# Building a nanobody interface on the sulfur carrier ThiS

The residue that gives this site its character is an aspartate. It sits on a helix beside an alanine and two leucines and is the only acidic side chain in the patch. Two arginines, a few strand hydrophobics and two loop prolines make up most of the rest. The target is the thiamine biosynthesis protein ThiS from Streptomycetaceae, a small protein that carries sulfur for making vitamin B1. The binder is a nanobody.

Every structure and every outcome described here comes from computation, not from an experiment.

Target sequence: MTSTVPTRRGPQEGPVRVSVNGEPRLVPPGLSLAALVADLTTASCGVAAALNEAVVPRGQWETTVLGDGDRVEVLTAVQGG

Starting nanobody sequence: QVQLQESGGGLVQAGGSLRLSCAASGRTSSIKSVGWFRQAPGKEREFVATVNLVFGFEVYADFVKGRFTLSRDNAKNMVYLQMNSLKPEDTAVYYCGALRRKFTSETPENYDYWGQGTQVTVSS

A model of the two together, with the target as the first chain:
Amino acid sequence: MTSTVPTRRGPQEGPVRVSVNGEPRLVPPGLSLAALVADLTTASCGVAAALNEAVVPRGQWETTVLGDGDRVEVLTAVQGG
Amino acid sequence: QVQLQESGGGLVQAGGSLRLSCAASGRTSSIKSVGWFRQAPGKEREFVATVNLVFGFEVYADFVKGRFTLSRDNAKNMVYLQMNSLKPEDTAVYYCGALRRKFTSETPENYDYWGQGTQVTVSS
């Protein structure tokens, strides 16, 4: 993190808007499904993900790039937060 | 575990400027995004601007139209909202929120911590 940042960045490279379990989120362009899921849970198993109502196999999460308007559903079996 | 404290609100005439501050203390390393929201009487808390501290991007609500600018002071754990060209419709209580997720949100219900709010009143 830098100290005071007088020049803003963001509007020029606009983040991508996605939905995660029905909630809007703003992600950087080019973000993978794997990176999004990792923010939601640290579980290594018991996690399923769907993109636009199609299940995405775990082996494809790192190569699945999120686009504007994408709907992501993540289901975990992990209890306790 | 995280405490947020807004400051810098007040009364200002239309066209004027204010700088709001959001000071974070406690387990500040857990904070991944900071957002500014506002709530006018009788209305729901609405999104103003957010900065993602992990990826460094900023997002502004459409009504901001370049009038508000986020900035940060890393050494002080401060996020600022510079508000210029203020209008009477900007009158509201302004809240800073902190989000432990790496991806920011425009939805107030997704934020984990909130400050107490600071009143901004813009007279015509």

The aspartate is target Asp39. Its helix neighbours are Ala35, Leu36 and Leu40, the arginines are Arg17 and Arg25, and the strand hydrophobics include Leu26 and Val27. Residues are counted straight along each chain, so the nanobody numbers don't follow an antibody scheme. Each candidate is compared with the working design, the best one so far. At the outset that is the starting nanobody, which has no reliable modelled placement on the target, so its contacts can't be read.

## CDR3 and its CDR2 neighbour

The first candidate carries three mutations in the binder: glutamate 58 to glutamine in CDR2, and arginine 101 to methionine and asparagine 110 to tryptophan in CDR3. Introduce them together and what you get is a predicted decline in binding. The new model has no dependable placement either, so the contacts can't say which mutation is to blame. The working design stays as it was.

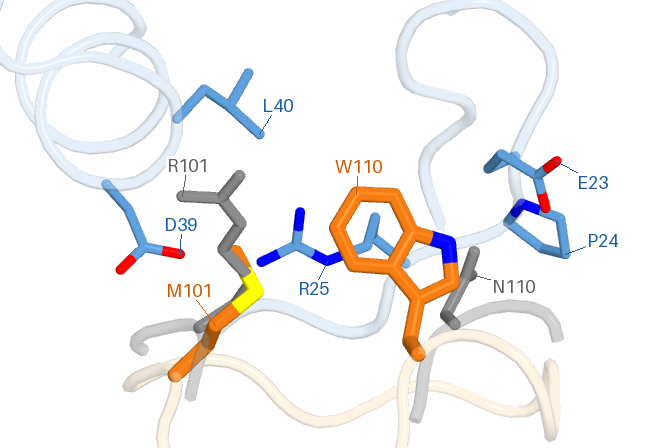
Close-up of arginine 101 to methionine and asparagine 110 to tryptophan, with the old side chains gray, the new ones orange and target residues Glu23, Pro24, Arg25, Asp39 and Leu40 blue. In every panel, a dashed line is a polar contact in that particular model; the text counts only contacts that most of the models share.

The next candidate combines glutamate 58 to leucine, arginine 101 to glutamate and threonine 104 to isoleucine. For this variant, the predicted affinity holds roughly steady. Two charges change and a polar side chain becomes greasy, yet without a trustworthy pose there is no interface to explain the result. The working design is kept.

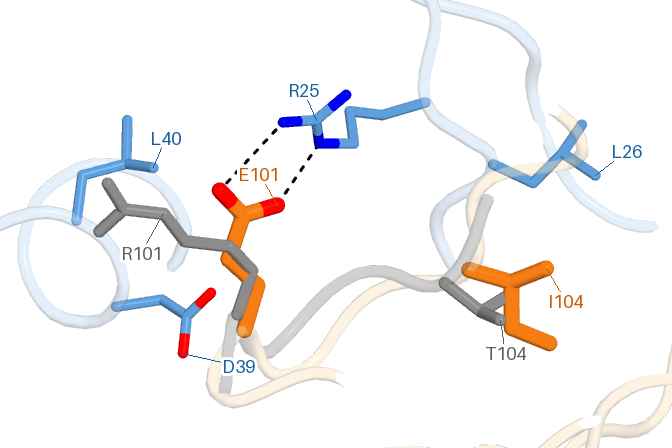
Close-up of arginine 101 to glutamate and threonine 104 to isoleucine, the old binder laid onto the new pose, with target residues Arg25, Leu26, Asp39 and Leu40.

Two more CDR3 mutations come as a pair: leucine 99 to glutamate and glutamate 106 to tyrosine. This is probably a neutral change. Again the model commits to no clear arrangement, so neither residue's role can be judged, and the pair isn't carried forward.

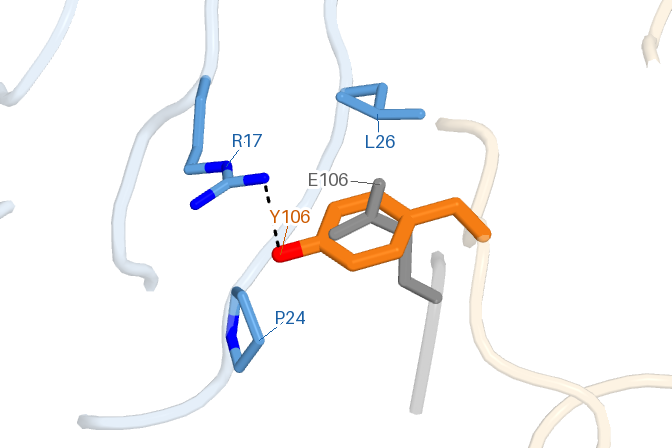
Close-up of glutamate 106 to tyrosine, with target residues Arg17, Pro24 and Leu26.

Now take arginine 101 to lysine, which keeps the positive charge, with lysine 102 to glutamate, which reverses one. With both in place, the binder likely ranks below the working design. The placement is still uncertain, so the contacts offer no reason. The starting sequence remains the working design.

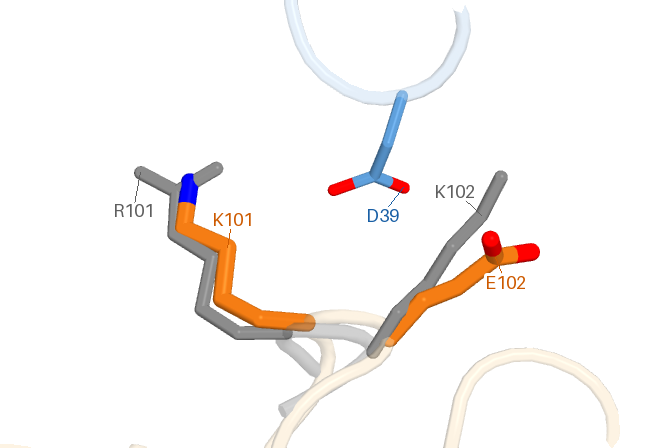
Close-up of arginine 101 to lysine and lysine 102 to glutamate, the old binder laid onto the new pose, with target residue Asp39.

## The tip of CDR3

This candidate has a single mutation, phenylalanine 103 to methionine. The old ring has no readable contacts. The methionine variant is predicted to bind the target far more tightly than the working design, and it comes with a well-defined pose. Met103 nestles against target Arg25, Val27, Leu36, Asp39 and Leu40, while its backbone hydrogen-bonds to Asp39. A plausible reason is that a slim, flexible hydrophobic chain fits among these residues more easily than a rigid ring. Met103 is carried forward.

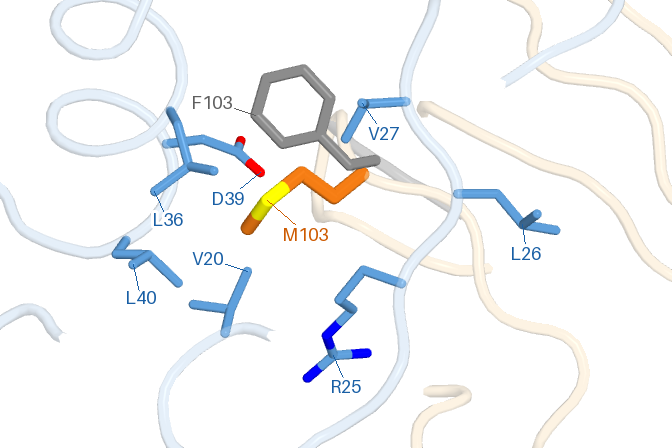
Close-up of phenylalanine 103 to methionine, with target residues Val20, Arg25, Leu26, Val27, Leu36, Asp39 and Leu40.

With contacts now visible, consider arginine 101 to tyrosine, serine 105 to arginine and threonine 107 to glycine. In the working design, the Arg101 side chain hydrogen-bonds to the backbone of target Asp39, Ser105 only grazes target Arg25, and Thr107 has no lasting contact. The triple substitution sharply reduces predicted affinity, and the reliable pose is gone. Losing the Arg101 hydrogen bond may contribute, but the three mutations can't be separated. The working design stands.

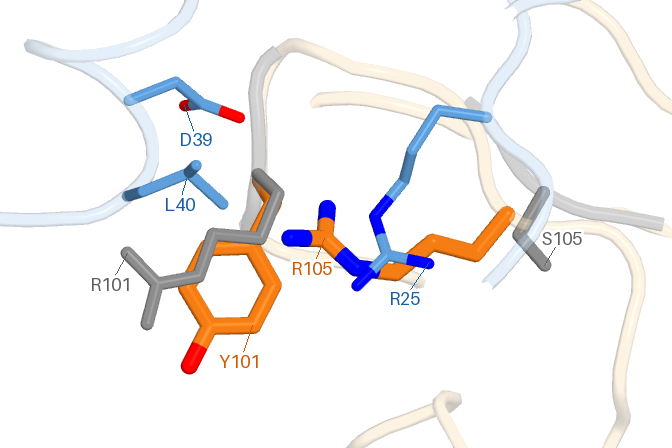
Close-up of serine 105 to arginine and arginine 101 to tyrosine, with target residues Arg25, Asp39 and Leu40.

Glutamate 58 to leucine and arginine 101 to glutamate now return as a pair, this time beside Met103. Glu58 touches target Pro15 only lightly, and Arg101 holds the backbone of Asp39. Introduce both and what you get is a predicted decline in binding. Leu58 touches Pro15 as lightly as before. Glu101 forms a salt bridge with target Arg25 but brings a second negative charge close to Asp39, and that repulsion may outweigh the gain. Neither mutation is kept.

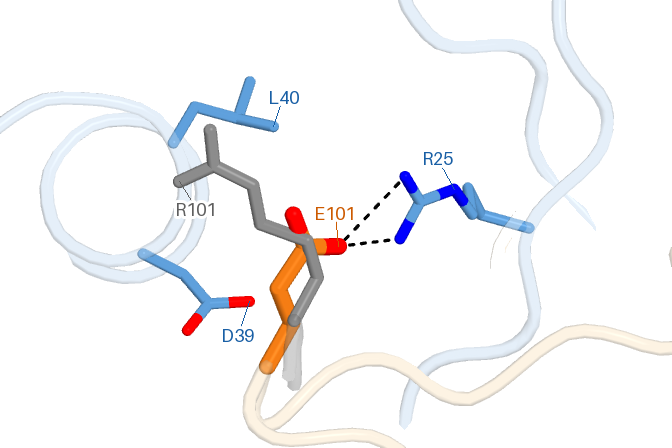
Close-up of arginine 101 to glutamate, with target residues Arg25, Asp39 and Leu40.

Next comes lysine 102 to asparagine, alone. Lys102 lies against target Asp39 and hydrogen-bonds to it through its backbone. For the asparagine variant, the predicted affinity falls steeply, and no reliable pose remains. Swapping a long, positively charged side chain for a short, neutral one beside an aspartate is a likely cause in this version of the loop. Lys102 stays.

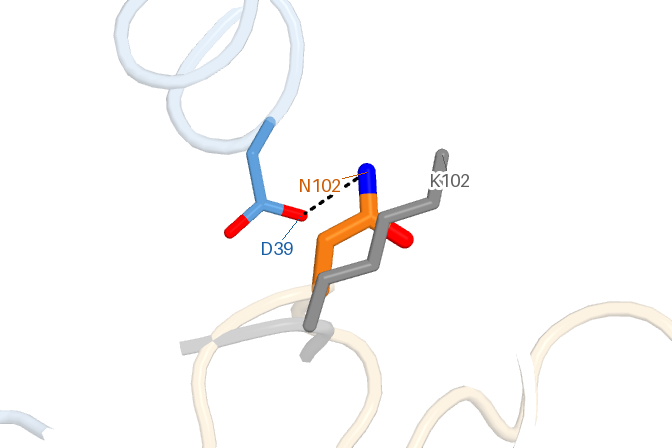
Close-up of lysine 102 to asparagine, with target residue Asp39.

## CDR2 against the proline edge

Attention turns to CDR2 with phenylalanine 57 to proline. The Phe57 ring rests on target Pro15, Leu26, Val27 and Pro28. The proline version is probably a much worse binder, and its placement is no longer dependable. The likely reason is size: proline is too small to cover the surface the ring covered. Phe57 is retained.

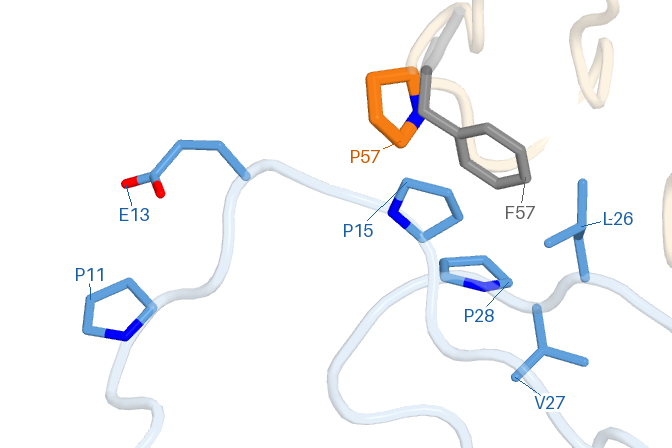
Close-up of phenylalanine 57 to proline, with target residues Pro11, Glu13, Pro15, Leu26, Val27 and Pro28.

Another candidate pairs phenylalanine 57 to valine with methionine 103 to asparagine. Phe57 covers the same four target residues as before, and Met103 fills the pocket around Leu36 and Leu40. With both changed, the binder likely ranks far below the working design, again without a clear pose. Valine is smaller than phenylalanine and asparagine is polar, so both probably give up hydrophobic contact, though the pair doesn't show how much each one costs. The working design is unchanged.

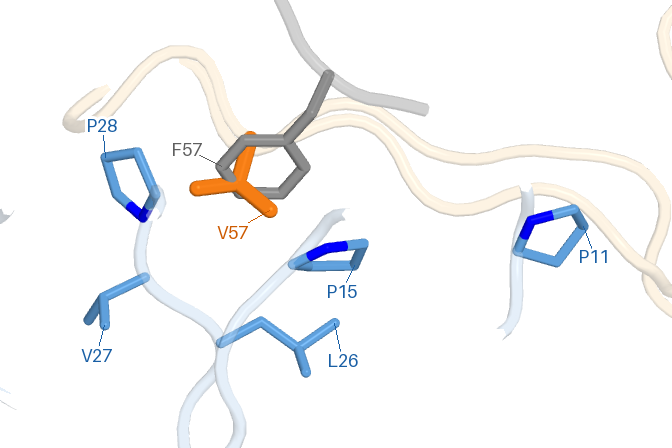
Close-up of phenylalanine 57 to valine, with target residues Pro11, Pro15, Leu26, Val27 and Pro28.

Phenylalanine 55 to tryptophan is tried with serine 105 to arginine. Phe55 lies on target Pro28 and Leu31, and Ser105 only brushes Arg25. The double variant is predicted to bind the target more tightly than the working design. Trp55 keeps both of its partners. Arg105 pairs with target Glu23 and stacks along Arg25 despite the like charge, while Phe57 loses its contact with Pro28. The new salt bridge may help, but the two mutations aren't isolated. Both are carried forward with Met103.

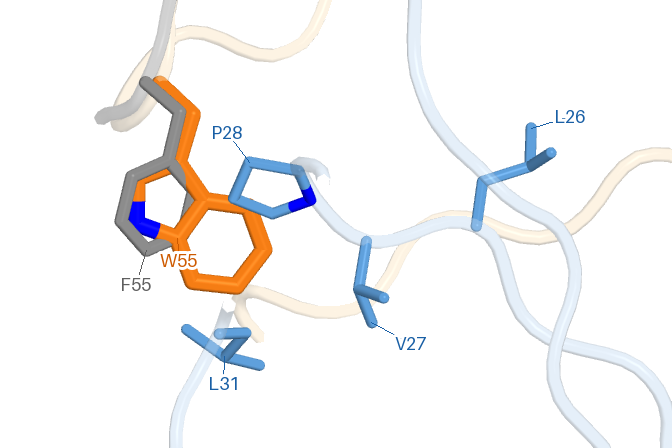
Close-up of phenylalanine 55 to tryptophan, with target residues Leu26, Val27, Pro28 and Leu31.

## Both loops around Asp39

Three neighbouring CDR3 residues change at once: arginine 101 to tyrosine, lysine 102 to asparagine and threonine 104 to isoleucine. Arg101 and Lys102 both engage target Asp39, and Thr104 pairs backbone to backbone with target Leu26 while resting on it. The triple substitution enhances predicted affinity for the target. Tyr101 makes only light contact with Asp39, Asn102 adds a side-chain hydrogen bond to it, and Ile104 keeps the contacts threonine had. The binder also shifts, bringing Trp55 onto Ala35 and Asp39 and Phe57 back onto Pro28. This wider contact may explain the gain, though no single mutation can claim it. All three join the working design.

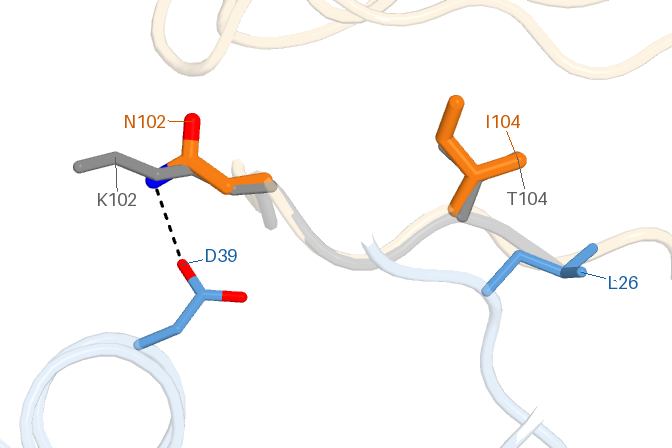
Close-up of threonine 104 to isoleucine and lysine 102 to asparagine, with target residues Leu26 and Asp39.

The next candidate has tryptophan 55 to glutamine, valine 59 to tyrosine and asparagine 102 to arginine. Trp55 covers target Pro28, Leu31, Ala35 and Asp39, Val59 sits on Pro15 and Leu26, and Asn102 is bonded to Asp39. Introduce all three and what you get is a large predicted decline in binding. Arg102 gains a salt bridge with Asp39, and the Gln55 side chain bonds to the backbone of target Pro29. But the pose moves, Tyr59 misses Leu26, and Phe57 comes away from Leu26 and Val27. The new polar contacts probably don't repay the lost hydrophobic cover. The working design holds.

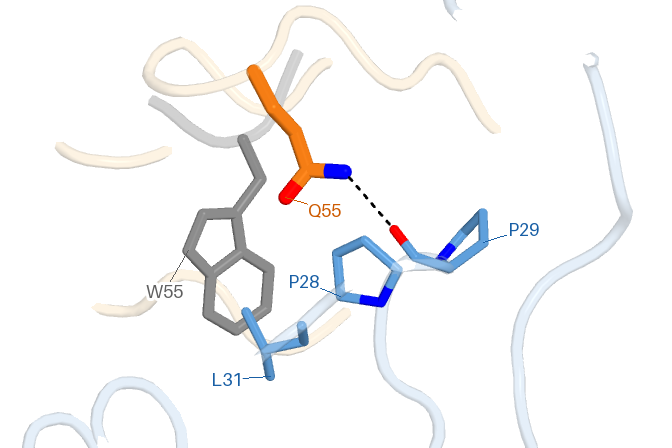
Close-up of tryptophan 55 to glutamine, the old binder laid onto the new pose, with target residues Pro28, Pro29 and Leu31.

## Loop positions behind the contact surface

Valine 54 to threonine, glycine 56 to aspartate and leucine 99 to serine all fall at positions with no lasting target contact. For this variant, the predicted affinity drops severely. The new residues don't touch the target either, so the contacts leave the loss unexplained. None is adopted.

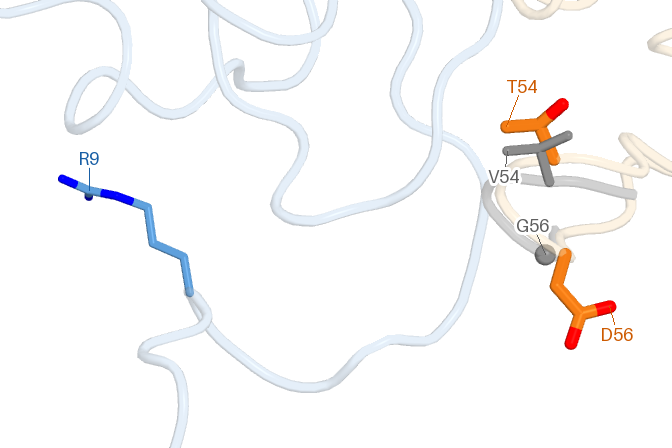
Close-up of glycine 56 to aspartate and valine 54 to threonine, with target residue Arg9.

Glycine 56 to aspartate appears again, now with glutamate 58 to arginine. Gly56 makes no steady contact, and Glu58 only skims target Pro15. This is probably a much worse binder, with no reliable pose. Such slight starting contacts can't account for so large a loss. Both original residues remain.

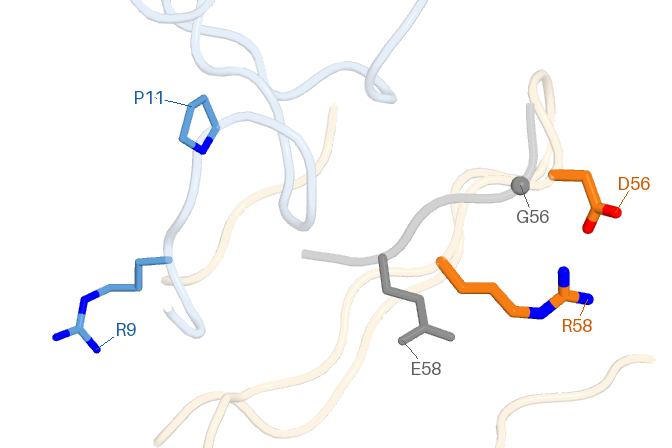
Close-up of glutamate 58 to arginine and glycine 56 to aspartate, with target residues Arg9 and Pro11.

Phenylalanine 57 to glycine is paired with isoleucine 104 to serine. Phe57 covers target Pro15, Leu26, Val27 and Pro28, and Ile104 lies on Leu26 while pairing with its backbone. With both mutations, the binder likely ranks far below the working design, and the pose is lost. Glycine has no side chain to replace the ring and serine is small and polar, so lost hydrophobic contact is the probable cause, shared in unknown proportion.

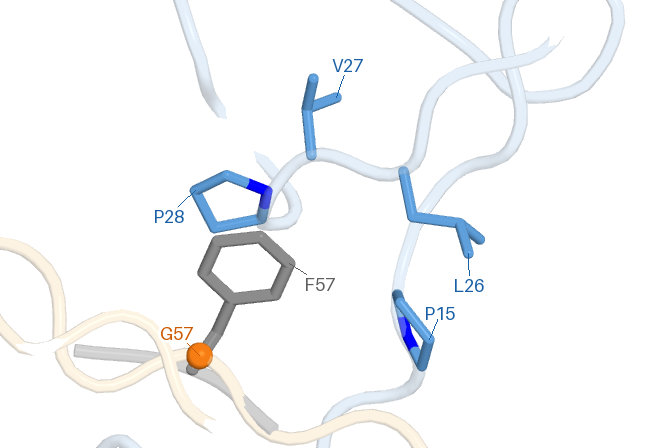
Close-up of phenylalanine 57 to glycine, the variant laid onto the earlier design's pose, with target residues Pro15, Leu26, Val27 and Pro28.

The best design overall is therefore the one carrying Trp55, Tyr101, Asn102, Met103, Ile104 and Arg105, predicted to be far better than the start.

Final nanobody sequence: QVQLQESGGGLVQAGGSLRLSCAASGRTSSIKSVGWFRQAPGKEREFVATVNLVWGFEVYADFVKGRFTLSRDNAKNMVYLQMNSLKPEDTAVYYCGALRYNMIRETPENYDYWGQGTQVTVSS

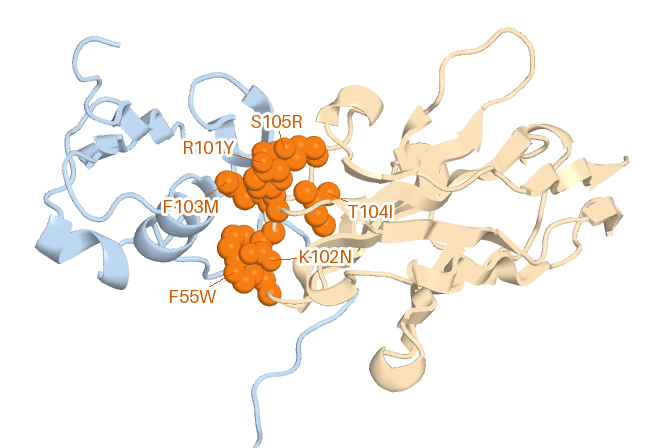
The whole final complex, target pale blue and binder pale orange, with the side chains that differ from the start as orange spheres.

## What this target wants from a binder

The predictions favor a greasy CDR2 face. Position 57 should keep its phenylalanine over Pro15, Leu26, Val27 and Pro28: proline fails there alone, and valine and glycine fail in company. Position 55 seems to suit a broad aromatic, and position 59 a compact hydrophobic such as valine, though the evidence for both comes from combined mutations.

In CDR3, position 103 calls for a flexible hydrophobic, and methionine is the clearest single gain. Position 102 should engage Asp39, but its best residue depends on its surroundings: asparagine fails alone in an earlier design yet belongs to the best one. Position 104 pairs with Leu26 and accepts threonine or isoleucine; serine appears only in a failed pair. At 101, tyrosine works in the final setting, while glutamate near Asp39 looks risky. Arginine 105 rests on Arg25 in the final model, but its own value is unproven. Glu106 forms a salt bridge with Arg17, a good reason to keep it, although its replacement was never tested in a reliable pose.

Finally, be wary of changing residues 54, 56, 58 and 99 just because they touch little or nothing. Several combinations there are predicted to be costly, for reasons the contacts don't reveal.